Scientist: The target is a bacterial DUF86 domain-containing protein: MQRDDSLLLDMLQAARQIREYTAGLQEADFLKSRRDQDAVLLQFTVLGEMAKRVSPEFRNTHPKIPWRKIMGFRNVVVHDYFQVDVHRGWKIASRDIPELIKALEPLVPPESLV

The starting antibody Fv, numbered sequentially along each chain, is: VH: QVQLVQSGAEVKKPGSSVKVSCKASGGSLSKQGVSWVRQAPGQGLEWMGWIFRFVDYTNYAQKFQGRVIITADESSNTAYMELNSLKSEDTAVYYCAKGADNPYGKYGNFFLLGFEIWGQGTMVTVSS VL: DIVLTQTPLSLPVSLGDQASISCRSSQSLVDSSGNNYLHWYLQKPGQSPKLLIYKASNRASGVPDRFSGSGSGTDFTLKISRVEAEDLGVYFCSQSLSLFDLTFGAGTKLELK

Predicted complex (target, then binder):
């Protein structure tokens, strides 16, 4: 069973990867790029699965992190991939992911940053 | 380093099914995507589908949809490909393959970087 | 499906020759960041394919620098500056633009003339 601090580092890495994949893009670039959509959506599934595995106790004591939104979007991508609203995916990637990174960074142990 | 070892060659009759295994060592198969690729004798390569077991996500090439089932078992670190309703045209070497460990940590978009790690292949012969 | 067309299908060479293999895609393989999702493999008789070049121009680990890849969008080239006996076999291009449409070229056989 993976510990909460290891899961938080993995969440931070997935969030940073989404930021990297969307860096320098405008929404129009993302909406026309199947490759960027697939890359970002797959990382959302990783992010959401890790959030799901974080202990309920930890999630309840850290409400600044939008646990339900993260886990919910993962479920949409995994189960309804072809119905995924890529516009919503862009909004989460461009608006919510930077805030999630800021919330996660102070929670990650120093040895886990290497 | 990750190694992929596949089950042995099989001879099958038309209409039957085959299930090929692919066991990984030196890394977790469930945290990386695994693809299956086949090659008929003297022919090129044909991607069949992949599984990303960590998130329970499986995709199949349209040609194989409905006949192929790709699964993975985390406890044995083994992926499986089952092909049903076999025909003589399914005679081929079947490979499992995965991308390199990616720079994005333990989990990533490994299919976008090509397949660096391949199993040794499993010959499946379909003849009456 | 994205179709990859390789030319030539057979390339007879002498050892020490330069060799050049073309791969053309029915659709652009470049993303908005300039990355091209086109890869090259070598398959020797009786062996699994071996990745040579990923993302058009990046050599995989352990691949000699006599192999180079170039191209963008729809037109790609693999070059071998000085062919050695270990380079003989079938070369495949492959694209990985999408989770649902991974395809391979038909192959180019590099063989002694």

Colleague: All structures and outcomes here are computed predictions of the interface, not measurements.

Scientist: What happens with VH F54R, VH Y104L and VL S98D together?

Colleague: VH F54 rests against target V46, E49, M50 and R53, VH Y104 against Q17, and VL S98 against R34 while hydrogen-bonding to D38. The design greatly underperforms the start in silico and has no reliable pose. Aspartate beside target D38 could be repelled, but the three effects can't be separated.

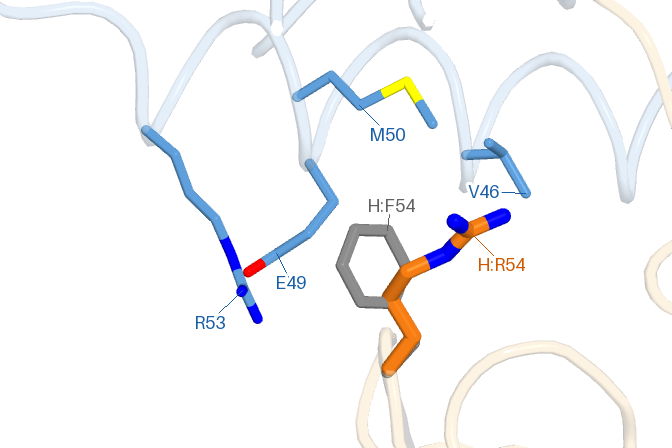
VH F54R overlaid on the earlier pose near V46, E49, M50 and R53, with the old side chain gray, the new orange and target residues blue. Dashes in these pictures mark polar contacts in a single prediction; the text counts only contacts that most of the models share.

Scientist: And VH G105K with VL D31G and Y37K?

Colleague: VH G105 grazes target Q13. VL D31 salt-bridges to target R35, and VL Y37 hydrogen-bonds to it. The combination is predicted to be very harmful, leaving the docking uncertain. Removing an acid and adding a lysine near that arginine may both hurt.

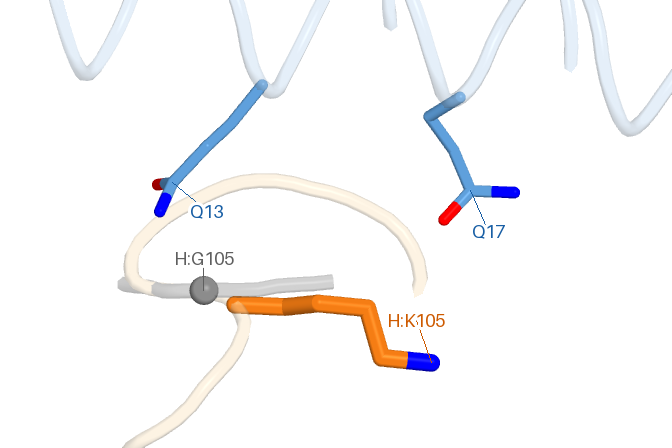
VH G105K overlaid on the earlier pose near target Q13 and Q17.

Scientist: What about VH Y104I alone, replacing the ring against target Q17?

Colleague: It is predicted to be harmless, with no gain. Isoleucine makes no lasting contact, so the ring seems dispensable. The start remains the reference.

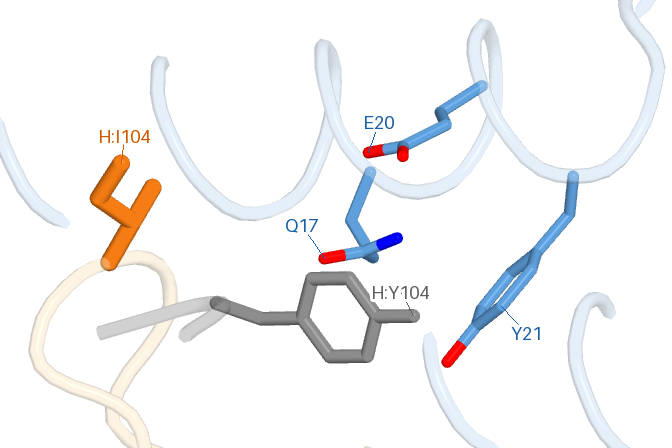
VH Y104I near target Q17, E20 and Y21.

Scientist: How about VH F54Y and G108W with VL Y37P?

Colleague: VH F54 covers the patch around target M50, VH G108 brushes L42, and VL Y37 holds R35. The calculation disfavors this design, and no dependable pose emerges. Tryptophan may crowd the interface, or proline distort its loop.

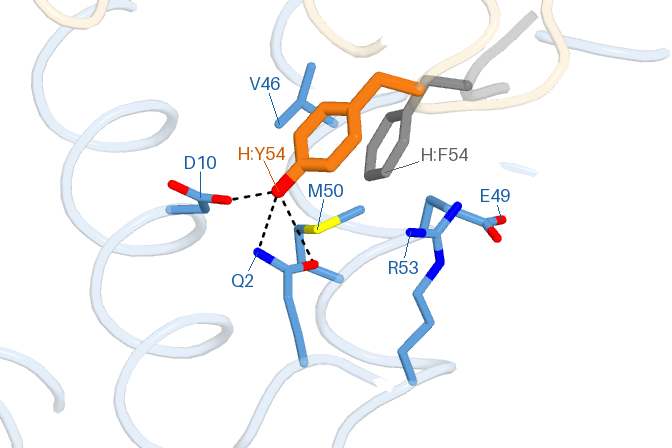
VH F54Y near target Q2, D10, V46, E49, M50 and R53.

Scientist: Suppose we combine VH Y104S, VH Y107K and VL L99I?

Colleague: VH Y104 meets target Q17, and VH Y107 lies against D10, V46 and M50. VL L99 touches D38 and bonds to it through the backbone. This is expected to be a much weaker binder, with no trustworthy placement. Lysine may suit the hydrophobic V46 and M50 poorly.

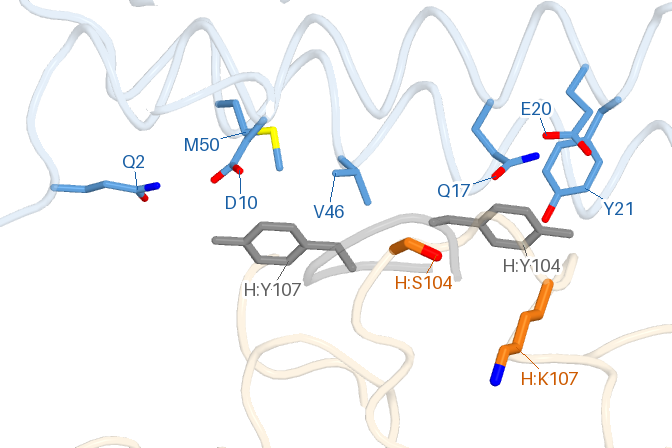
VH Y107K and Y104S overlaid on the earlier pose near target residues including Q17, V46 and M50.

Scientist: And VH Y104S by itself, at that Q17 contact?

Colleague: It is computed to be neutral, so the reference stays. Serine only skims target Q13. That points to VH Y107K, VL L99I or the combination as the previous design's problem.

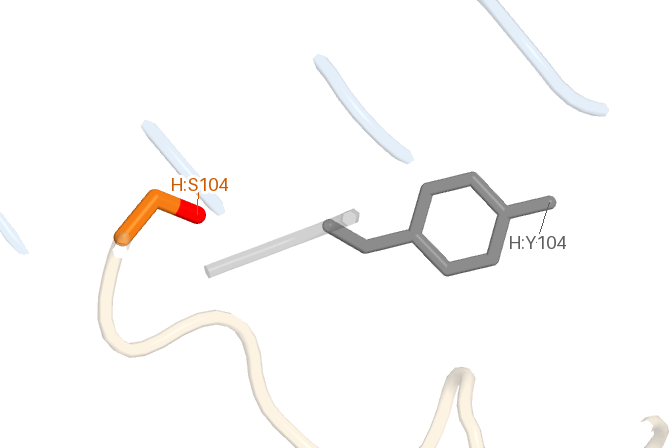
VH Y104S, with the old binder overlaid on the new pose and no target residue close enough to draw.

Scientist: VH N102 has no stable target contact. What does N102D do?

Colleague: It performs about like the reference in silico and isn't kept. Aspartate lightly touches target Q17 and Y21. VH F110 gains contact with L42 while VL D31 loses its packing on R35, which may even out.

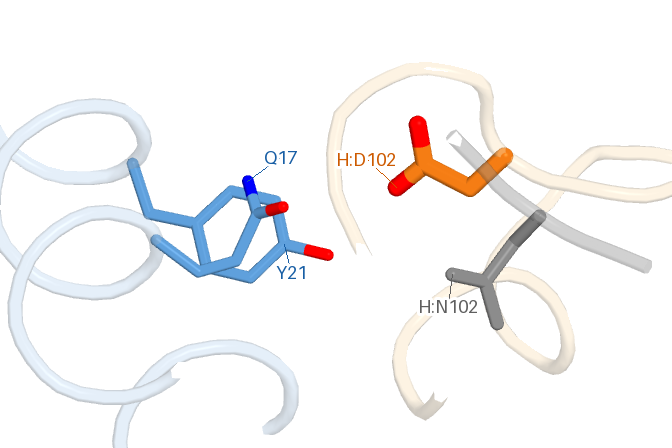
VH N102D near target Q17 and Y21.

Scientist: What if VH N102D comes with VL S96W and L97M?

Colleague: Neither VH N102 nor VL S96 engages the target steadily, and VL L97 grazes R35 and D38. The calculation strongly favors this design, making it the reference. VL W96 and VH F111 gain backbone hydrogen bonds to target R35, though VL Y37 loses its bond there. VH Y57 reaches V78, while VL M97 stays peripheral. Since VH N102D alone is neutral, the VL pair probably matters, perhaps by settling the loops around R35, but neither is isolated.

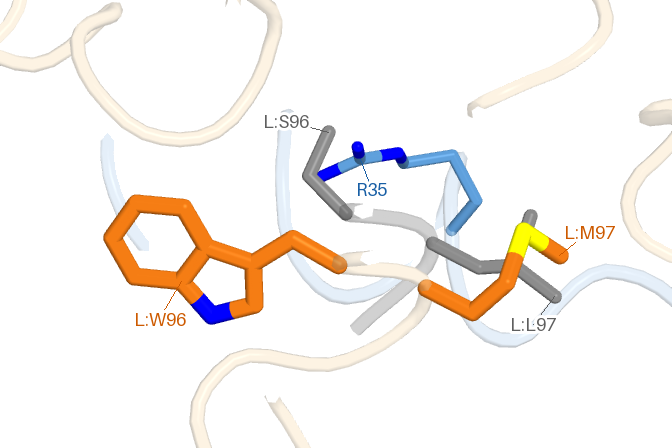
VL L97M and S96W near target R35.

Scientist: From there, what does VH G108F do? The glycine just brushes target L42 and Q43.

Colleague: It is computed to be highly unfavorable. Phenylalanine reaches target V46 and M50, but VH Y107 loses M50, VH F111 loses L42, and VH K106 loses its bond to Q17. The ring apparently displaces its neighbors in CDR-H3.

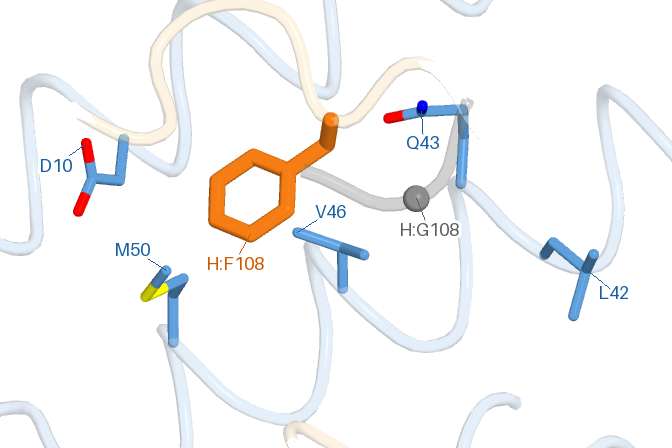
VH G108F near target D10, L42, Q43, V46 and M50.

Scientist: And VH Y107S?

Colleague: The tyrosine covers target V46 and M50, with a backbone hydrogen bond to Q43. The design underperforms badly in silico. Serine gives up those contacts and only grazes Q17, and a new salt bridge from VH K31 to target D10 doesn't compensate. The hydrophobic patch seems to need the large ring.

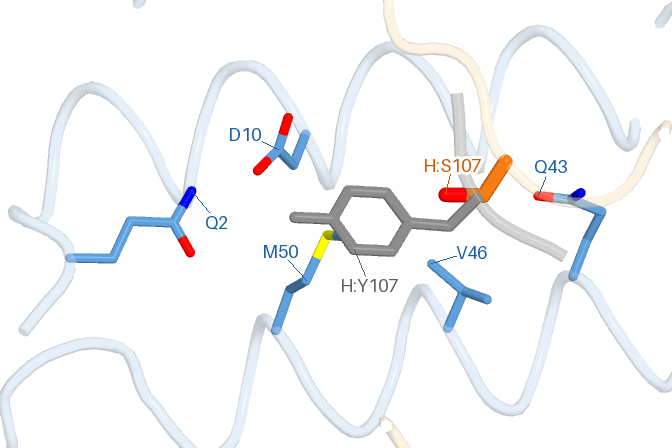
VH Y107S near target Q2, D10, Q43, V46 and M50.

Scientist: How do VH F54Y, N109T and F111E fare together?

Colleague: VH F54 sits on target V46, E49, M50 and R53, and VH N109 skims Y21 and Q43. VH F111 spans R35, D38, A39 and L42. The set is predicted to be harmful. VH Y54 hydrogen-bonds to target Q2 and D10 but leaves V46 and E49, VH T109 grazes L42, and VH E111 makes only faint contact. Lost nonpolar packing is a plausible cause.

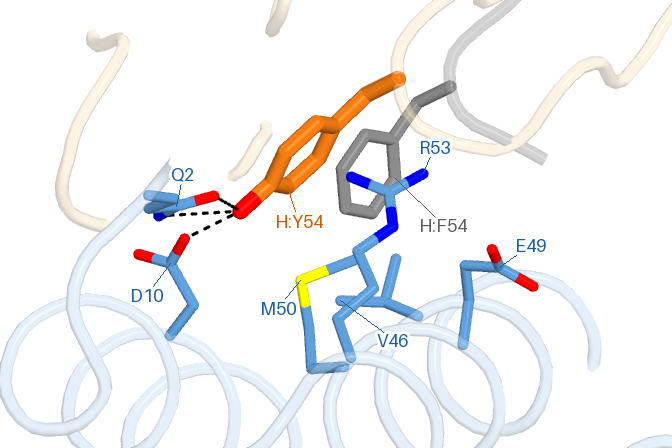
VH F54Y near target Q2, D10, V46, E49, M50 and R53.

Scientist: What about VH F54R alone, on that same patch?

Colleague: It is expected to be a weaker binder. Arginine salt-bridges to target D10 and hydrogen-bonds to Q2, but abandons V46 and E49 and brings its charge near R53. As with tyrosine, new polar contacts seem a poor trade for phenylalanine's fit.

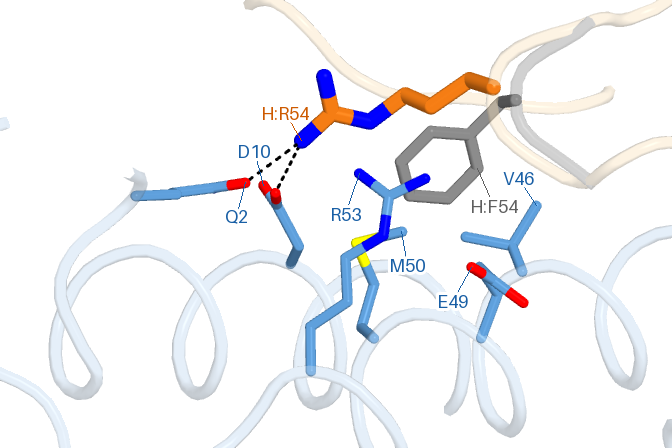
VH F54R near target Q2, D10, V46, E49, M50 and R53.

Scientist: And VH F111M with VL Y37G and L99V?

Colleague: VH F111 covers the stretch from target R35 to L42, VL Y37 lies against R35, and VL L99 contacts D38 and Y81. The calculation strongly disfavors the design. VL V99 keeps its contacts and adds L42, but VH M111 retains only D38, and VL G37 hardly reaches R35. Losing both rings around R35 is the likely cost.

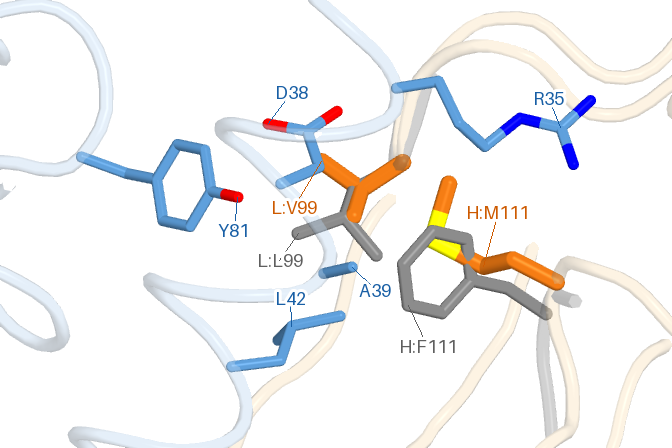
VH F111M and VL L99V near target R35, D38, A39, L42 and Y81.

Scientist: VH L113 makes no steady contact with the target. What does L113D do?

Colleague: It outperforms the reference in silico and replaces it. Aspartate makes no steady contact either, though VH Y104 gains a backbone hydrogen bond to target Q13. The effect may come through loop shape, but the contacts don't establish why.

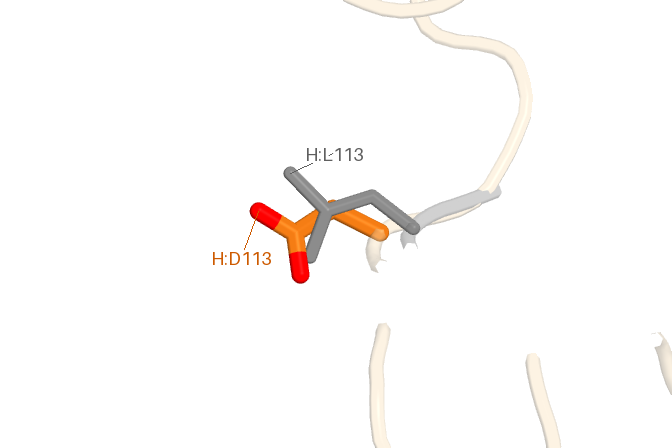
VH L113D, with no target residue close enough to draw.

Scientist: What about VH Y107G and F111L with VL Y37D?

Colleague: VH Y107 holds target Q43, V46 and M50, VH F111 spans R35 to L42, and VL Y37 rests on R35. This is computed to be very unfavorable. The pose moves, VH G107 loses contact, and VH L111 shifts to target Y21 and A39. VL D37 salt-bridges to R35, evidently too little to offset removing three aromatics.

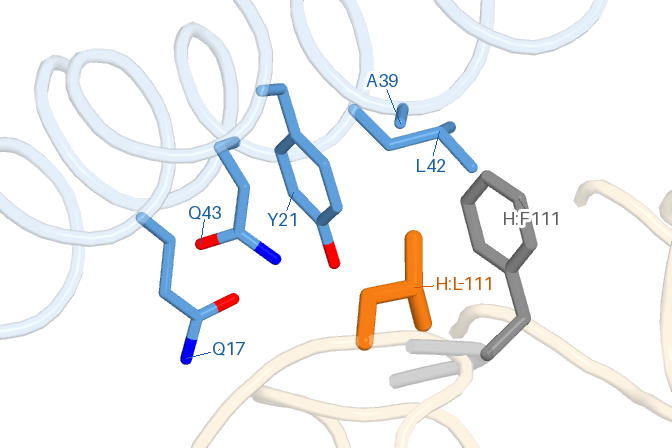
VH F111L near target Q17, Y21, A39, L42 and Q43, with the old binder overlaid on the new pose.

Scientist: Which design is best overall?

Colleague: The one carrying VH N102D and L113D with VL S96W and L97M. It is expected to be a much stronger binder than the start, and its interface is confidently predicted: VH: QVQLVQSGAEVKKPGSSVKVSCKASGGSLSKQGVSWVRQAPGQGLEWMGWIFRFVDYTNYAQKFQGRVIITADESSNTAYMELNSLKSEDTAVYYCAKGADDPYGKYGNFFLDGFEIWGQGTMVTVSS VL: DIVLTQTPLSLPVSLGDQASISCRSSQSLVDSSGNNYLHWYLQKPGQSPKLLIYKASNRASGVPDRFSGSGSGTDFTLKISRVEAEDLGVYFCSQWMSLFDLTFGAGTKLELK

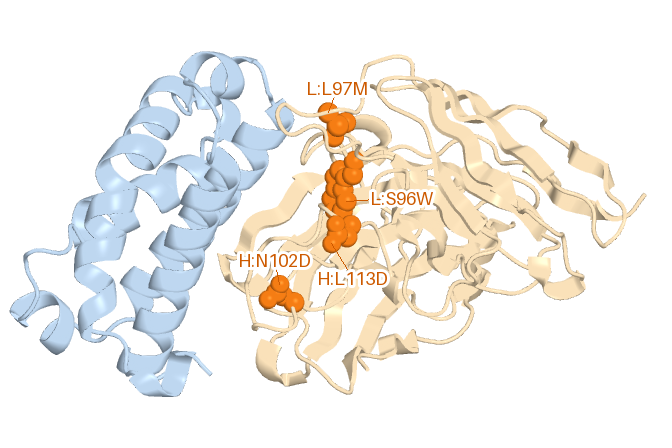
The final complex, with the target pale blue, the binder pale orange and the substituted side chains as orange spheres.

Scientist: So what does this target want from a binder?

Colleague: The predictions favor aromatic cover on its helices: phenylalanine at VH 54 and tyrosine at VH 107, over target V46 and M50. Around target R35 they favor keeping VH F111 and VL Y37, though these change only in combinations. VH F52, V55 and Y57 and VL L99 and F100 also carry the modelled interface, with VL F100 against target Y81 and F82.

The gains come from positions with little initial contact: VL W96 and M97 together with VH D102, and aspartate at VH 113. VH 104 tolerates smaller side chains. The predictions argue against bulk at VH G108, and against trading the central rings for small or charged residues, even when a salt bridge results.